The surface this nanobody covers on the Panacea domain-containing protein from Synergistales is mostly helical. Tryptophans and tyrosines lie among smaller nonpolar side chains, and neighbouring loops add several acidic residues.

Target sequence: MASVLDVAKYILEKCGPLSAMKLQKLVYYSQAWSLVWDDEPLFDEEIEAWANGPVVRQLYEVHKGKFKVDSDMIDGRSDVLTKDQRETIDAVCEFYSKKNAKSSAT

Starting nanobody: QVQLQESGGGLVQAGGSLRLSCAASGRTDSILISGWFRQAPGTEREFVAAIMWSDGFTYYADSVKGRFTISIDKAKNTVYLQMNSLKPEDTAVYYCAALTEDGTLRFTKYWGQGTQVTVSS

This is the structural model for those sequences.
């Protein structure tokens, strides 16, 4: 089972640096879509309800006090993700990070 | 809890069209993502299409892109699958699914009972 840090590292490698809020949102959506597509969670860490949205505490501890997060800040391993897990995250990152550009093209 | 009821299946000629409906009842405000899956005899259930209720983001299996369209009527709590240019290979039982997220941020997946689609030559 991958950790939330493994997932977050992959997201940042693929989507580039993100705000902490956007990173947590993409982690949440990646988990939701993995359950839909693959009937499996990406990670087992608990998602908590915070004032500004869903947060995984283990990831928060990495970025607390910082507005922007990049992959170098994450002590995780993106190479533990399976091909199917990476495809799920790729789709989420592509759509939610670039939604306005893709919507206007189609 | 959420309950899903599919309808609209039937027999159709190859090249024809059919629209499936999936009516949701119960705690429908908890639905995050709805989707369609299908299973032909002797095969594993396969993903067809999904849509996010909040913003309408859609995703399709490669085998159905350009032929099938998933959509939502939020007023009726109903998800549709418009199937065009049907092929015999599309013959299967089609299942509606909904992923819900409860107030404790736990995900639960619900399934309908399935509706048969048969495409003849």
């Amino acid at each position: 089972m991958a950790s939330v840090l493994d997932v977050a590292k992959y997201i940042l490698e693929k989507c580039g640096p993100l705000s902490a809020m956007k990173l947590q949102k993409l982690v949440y959506y990646s988990q939701a879509w993995s359950l839909v597509w693959d009937d499996e969670p990406l990670f087992d860490e608990e998602i908590e309800a915070w004032a500004n949205g869903p947060v995984v505490r283990q990831l928060y501890e990495v970025h607390k006090g910082k507005f922007k997060v990049d992959s170098d800040m994450i002590d995780g391993r993106s190479d533990v993700l399976t091909k199917d897990q990476r495809e799920t995250i790729d789709a989420v990152c592509e759509f939610y990070s670039k939604k306005n550009a893709k919507s206007s093209a189609t | 809890q959420v309950q899903l009821q599919e309808s609209g299946g039937g027999l159709v000629q190859a090249g024809g069209s059919l629209r499936l409906s999936c009516a949701a009842s119960g705690r429908t405000d908890s639905i995050l993502i709805s989707g369609w899956f299908r299973q032909a005899p002797g095969t594993e259930r396969e993903f067809v299409a999904a849509i996010m209720w909040s913003d309408g983001f859609t995703y399709y299996a490669d085998s159905v892109k350009g032929r099938f369209t998933i959509s939502i009527d939020k007023a009726k709590n109903t998800v549709y699958l418009q199937m065009n240019s049907l092929k015999p290979e599309d013959t299967a039982v089609y299942y509606c699914a909904a992923l819900t997220e409860d107030g404790t941020l736990r995900f639960t997946k619900y399934w309908g009972q399935g509706t048969q689609v048969t495409v003849s030559s």

All structures and binding outcomes here are computed predictions, not measurements. Residues are numbered sequentially along each chain, without an antibody scheme. Each step changes the working design, the best binder so far.

When p.Met52Phe/p.Phe107Leu is introduced into the starting design, predicted binding weakens. In CDR2, Met52 lies against target Tyr29, Trp33 and Tyr96; phenylalanine keeps Trp33 but trades the tyrosines for Phe95. In CDR3, Leu107 retains target Tyr28 and Ala32 but loses Leu35. Binder Ile33 and Ala50 also lose contacts, suggesting a shifted fit. Neither change is kept.

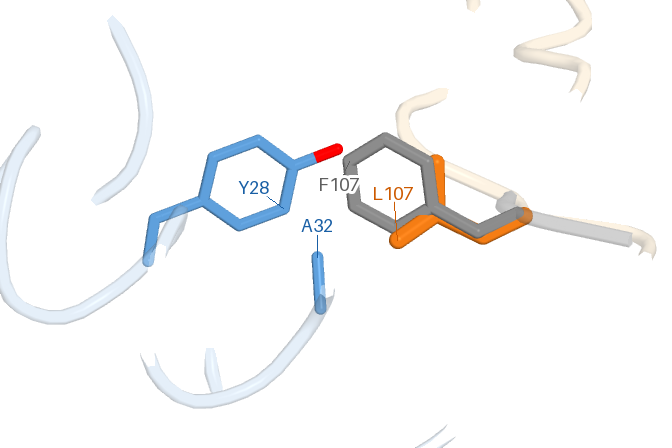
The p.Phe107Leu change, with the old binder overlaid on the new pose: old side chain gray, new orange, and target Tyr28 and Ala32 blue. These views use one predicted model apiece and draw its polar contacts as dashes; the text counts only contacts that most of the models share.

What p.Ile33Val/p.Met52Lys produces is weaker predicted binding, and the pair is dropped. CDR1's Ile33 normally touches target Ala32, Trp33 and Val36. The variant has no reliable pose, but trimming that side chain while bringing a charge near target Trp33 plausibly spoils a nonpolar fit.

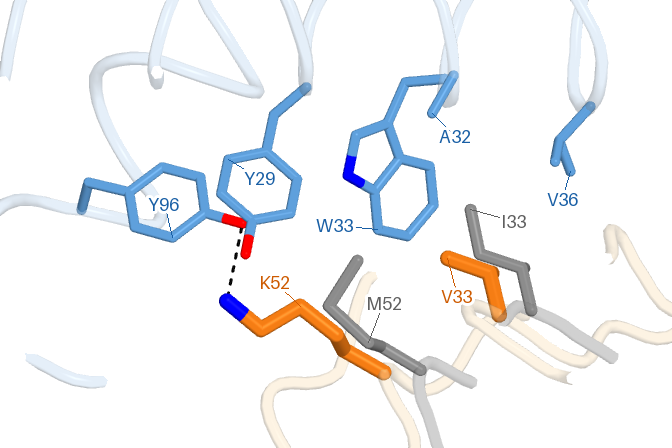
The p.Ile33Val/p.Met52Lys changes with target Tyr29, Ala32, Trp33, Val36 and Tyr96.

In silico, p.Tyr59Arg/p.Phe107Leu should leave affinity about the same, so the working design stands. CDR2's Tyr59 touches only target Trp37, whereas arginine also reaches Trp33 and Ala91. Leu107 keeps the phenylalanine's partners this time. Binder Leu105 loses some packing and Lys109 a hydrogen bond, perhaps offsetting the gains.

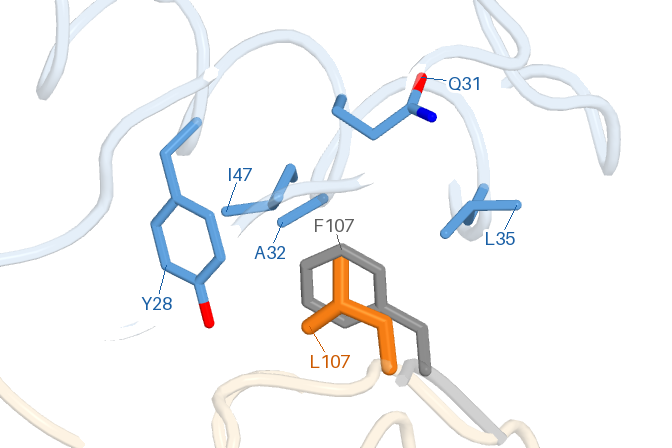
The p.Phe107Leu change with target Tyr28, Gln31, Ala32, Leu35 and Ile47.

The predicted effect of p.Ile33Phe/p.Met52Ile is that binding gets weaker. Binder Phe33 holds only target Trp33, and Ile52 exchanges all the methionine's partners for target Phe95. Binder Phe57 and Tyr59 come away from the target's tryptophans. A bulky ring and a branched chain may fit poorly here, and both are discarded.

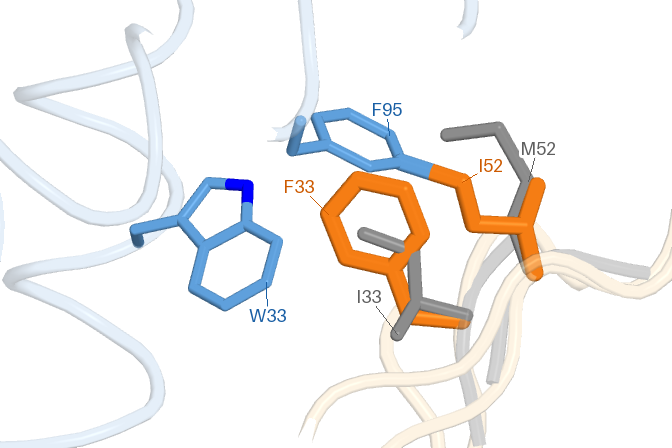
The p.Ile33Phe/p.Met52Ile changes with target Trp33 and Phe95, the old binder overlaid on the new pose.

The binder is next modified through p.Phe57Tyr/p.Tyr59Val, and its computed affinity holds steady. In CDR2, Tyr57 rests on target Trp33 and Phe95 as phenylalanine does. Val59 keeps target Trp37 and adds Trp33, while binder Met52 loses target Tyr96. This apparently even trade is not adopted.

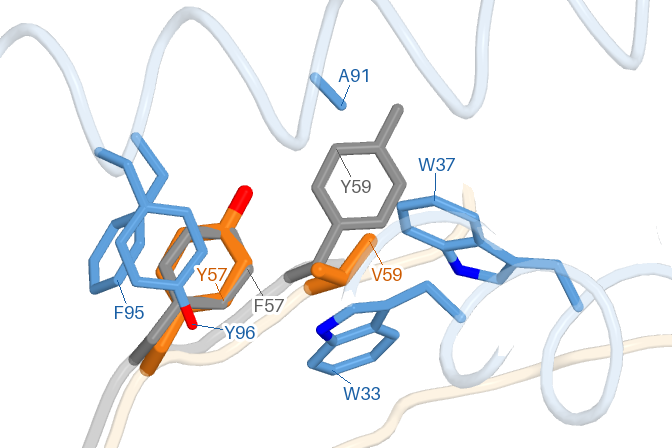
The p.Phe57Tyr/p.Tyr59Val changes with target Trp33, Trp37, Ala91, Phe95 and Tyr96.

Relative to the working design, p.Ile33Tyr/p.Tyr59Trp makes a far poorer predicted binder and is set aside. Both changes enlarge side chains facing the target's Trp33 and Trp37 patch. Crowding is a reasonable guess, though there is no dependable pose to check.

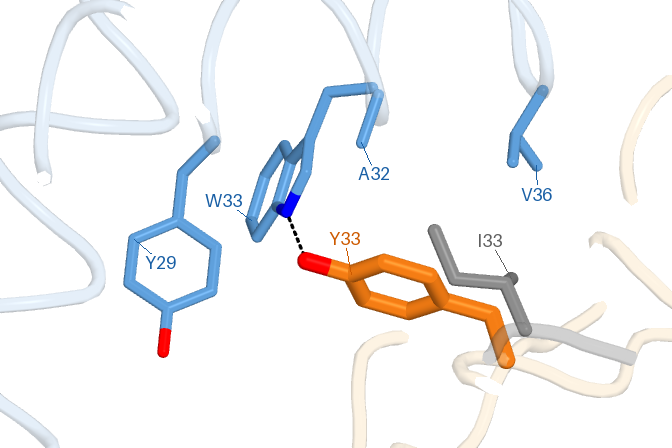
The p.Ile33Tyr change with target Tyr29, Ala32, Trp33 and Val36.

When p.Ile33Thr/p.Glu101Ile is introduced, modelled binding weakens, and the pair is dropped. Threonine brings a hydroxyl to a nonpolar site, while isoleucine removes the CDR3 carboxylate beside target Tyr28. Either could hurt, but the binder's placement is too uncertain to reveal new contacts.

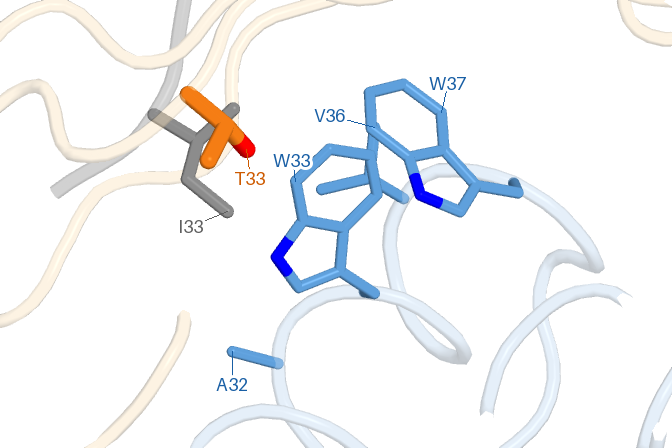
The p.Ile33Thr change with target Ala32, Trp33, Val36 and Trp37.

What p.Phe57Tyr/p.Leu99Phe yields is weaker expected binding, with no trustworthy pose. CDR3's Leu99 normally nestles against target Ala32, Leu35 and Val36, where a ring may be too large. Tyr57 is tolerated alongside Val59, so suspicion leans toward Phe99 without isolating it. Neither is kept.

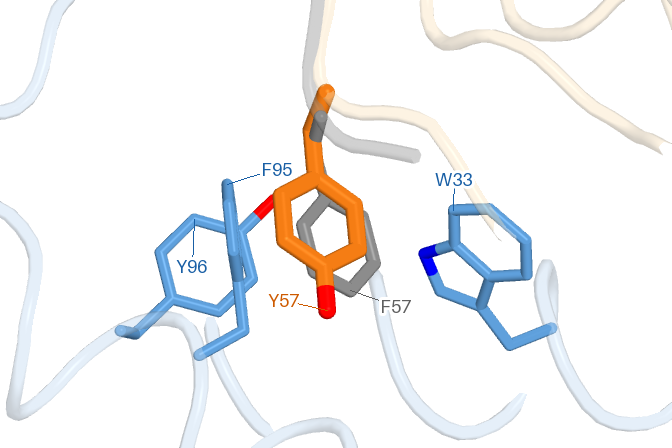
The p.Phe57Tyr change with target Trp33, Phe95 and Tyr96.

In silico, p.Phe57Met alone should not appreciably alter affinity. The flexible methionine preserves the ring's contacts with target Trp33 and Phe95 and picks up Tyr96, which binder Met52 gives up. An aromatic ring seems dispensable here, but the starting sequence remains the working design.

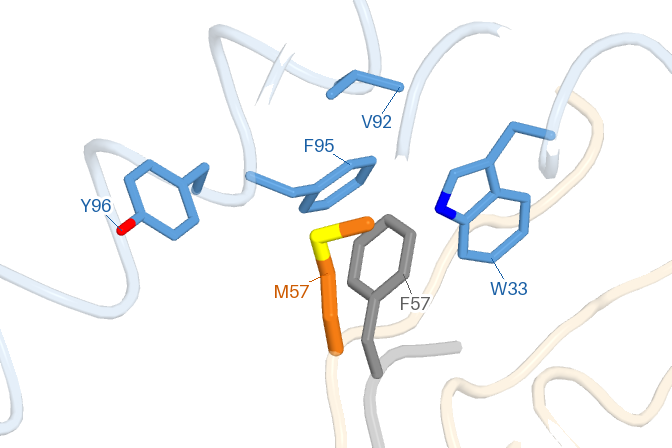
The p.Phe57Met change with target Trp33, Val92, Phe95 and Tyr96.

The predicted effect of p.Phe57Met/p.Tyr59Ile is that binding gets much stronger, and this becomes the working design. Met57 now reaches target Ala91 and Val92 as well as Trp33 and Phe95. Ile59 extends the tyrosine's contact with target Trp37 to Trp33 and Ala91. Binder Asp55 replaces Met52 against target Tyr96, while binder Lys109 loses its hydrogen bond to target Val36.

Since Met57 alone makes little difference, the gain depends on Ile59, whether by itself or in partnership. A compact nonpolar side chain may let the neighbouring methionine settle more closely against the helices.

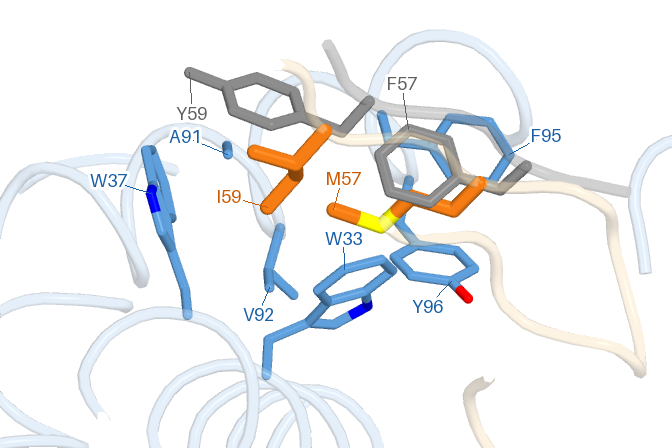
The p.Phe57Met/p.Tyr59Ile changes with target Trp33, Trp37, Ala91, Val92, Phe95 and Tyr96.

Through p.Ser34Thr/p.Gly103Pro, the binder's computed affinity rises, and both changes are carried forward. Contacts do not explain this: position 34 in CDR1 has no consistent partner before or after, and position 103 in CDR3 only grazes target Ala49. The more constrained residues might help shape their loops.

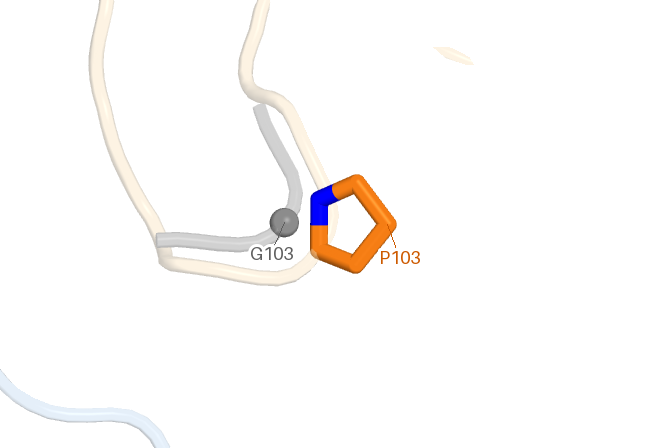
The p.Gly103Pro change, with no target residue near enough to draw.

Relative to the working design, p.Pro103Val makes a roughly equivalent predicted binder, so proline stays. Valine brushes target Ala49 just as lightly, suggesting that proline's ring is not specifically required.

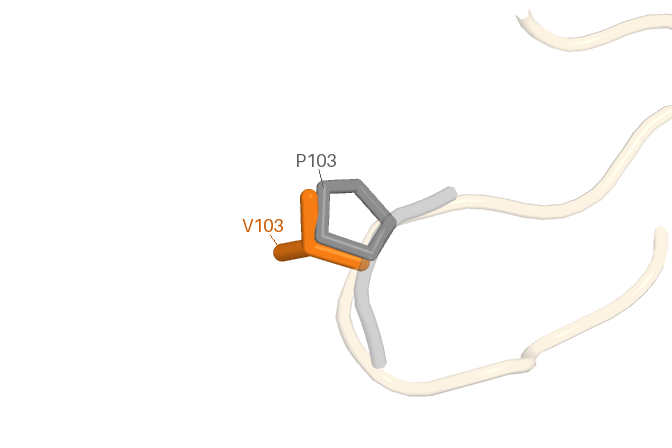
The p.Pro103Val change, with no target residue close enough to show.

When p.Asp55Met/p.Leu105Met is introduced, predicted binding weakens. CDR2's Asp55 lies against target Phe95 and Tyr96 and hydrogen-bonds to the latter; methionine touches Tyr29 and Phe95 and forfeits that bond. In CDR3, Met105 keeps target Ile47, Ala49 and Pro54 and adds Glu48. The lost polar contact may outweigh the extra packing, though the changes are not tested separately. Both are dropped.

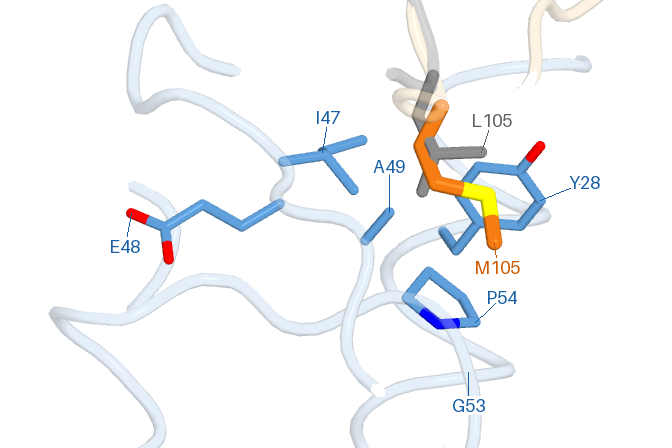
The p.Leu105Met change with target Tyr28, Ile47, Glu48, Ala49, Gly53 and Pro54.

What p.Leu32Ile/p.Asp55Pro produces is far weaker modelled binding, and the working design stands. In CDR1, either residue at position 32 merely skims target Tyr28 and Ala32. Pro55 keeps target Phe95 but loses both packing and hydrogen bonding with Tyr96. Proline might also distort CDR2, although a contribution from Ile32 cannot be excluded.

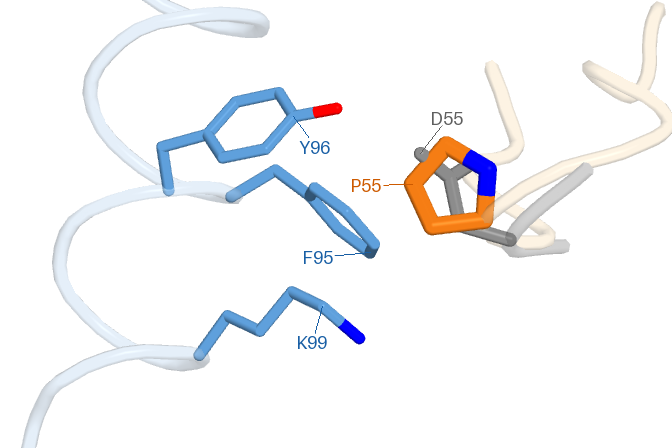
The p.Asp55Pro change with target Phe95, Tyr96 and Lys99.

In silico, p.Leu105Arg/p.Phe107Ile should lower affinity sharply, so it is discarded. Leu105 normally covers target Ile47, Ala49 and Pro54, while binder Phe107 spans target Tyr28, Ala32, Leu35 and Ile47. No reliable pose emerges, but adding a charge and removing a ring could undo this largely nonpolar cluster.

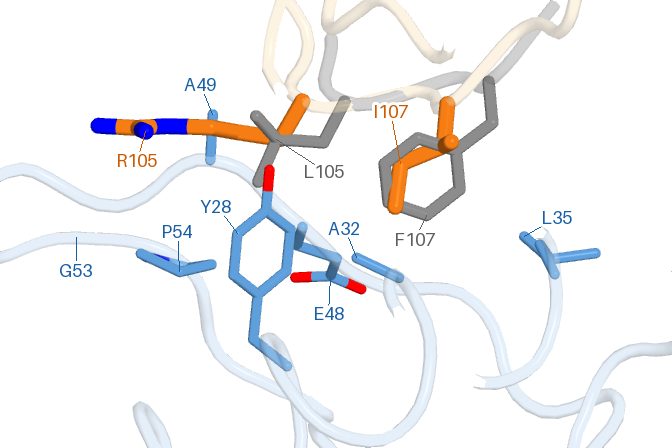
The p.Leu105Arg/p.Phe107Ile changes with target Tyr28, Ala32, Leu35, Glu48, Ala49 and Pro54.

The expected effect of p.Thr108Tyr is that binding gets stronger, and the change is kept. Neither side chain at this CDR3 position makes a lasting contact with the target, so any cause is presumably indirect, perhaps support for the loop between binder Phe107 and Lys109.

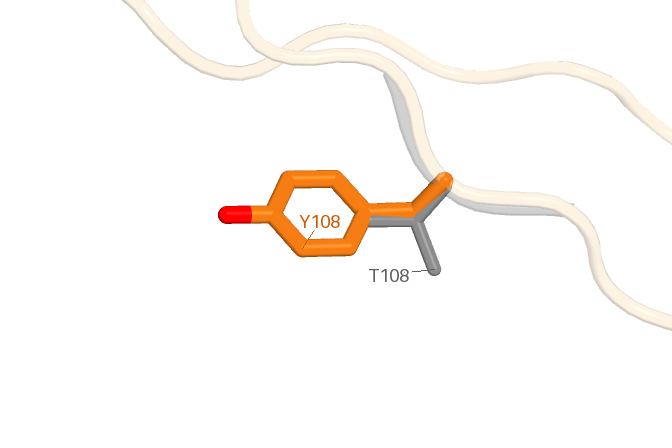
The p.Thr108Tyr change, with no target residue near enough to draw.

The best design overall carries p.Ser34Thr/p.Phe57Met/p.Tyr59Ile/p.Gly103Pro/p.Thr108Tyr. It is predicted to bind far better than the start, with a confidently modelled interface.

Final sequence: QVQLQESGGGLVQAGGSLRLSCAASGRTDSILITGWFRQAPGTEREFVAAIMWSDGMTIYADSVKGRFTISIDKAKNTVYLQMNSLKPEDTAVYYCAALTEDPTLRFYKYWGQGTQVTVSS

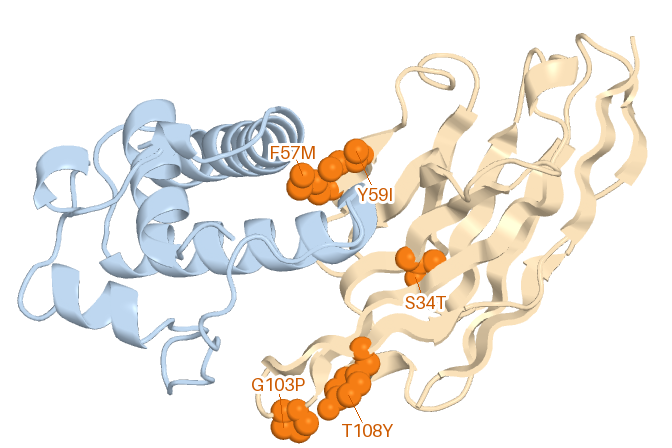
The whole final complex, target pale blue and binder pale orange, with side chains that differ from the start as orange spheres.

The predictions favor a binder that covers target Trp33, Trp37 and their neighbours with medium-sized nonpolar side chains: Ile33, Met52, Leu99, and especially Met57 paired with Ile59. Binder Ala50 and framework Phe37 and Phe47 complete that patch, while Leu105 and Phe107 extend the packing toward the target's loops. Away from the main contacts, the predictions favor binder Tyr108 and the pairing of Thr34 with proline or valine at 103.

Around this core, the favored design uses polar partners. Binder Asp55 and Glu101 hydrogen-bond to target Tyr96 and Tyr28, respectively. Binder Arg106 and Lys109 form salt bridges with target Glu46 and Asp39, and Lys109 also bonds to the backbone of target Leu35.

The warnings all come from paired changes, so individual blame is uncertain. With that caveat, the predictions favor avoiding aromatic rings at binder positions 33, 52 and 99, smaller residues at 33, positive charges at 52 and 105, and replacements for Asp55 that give up its hydrogen bond.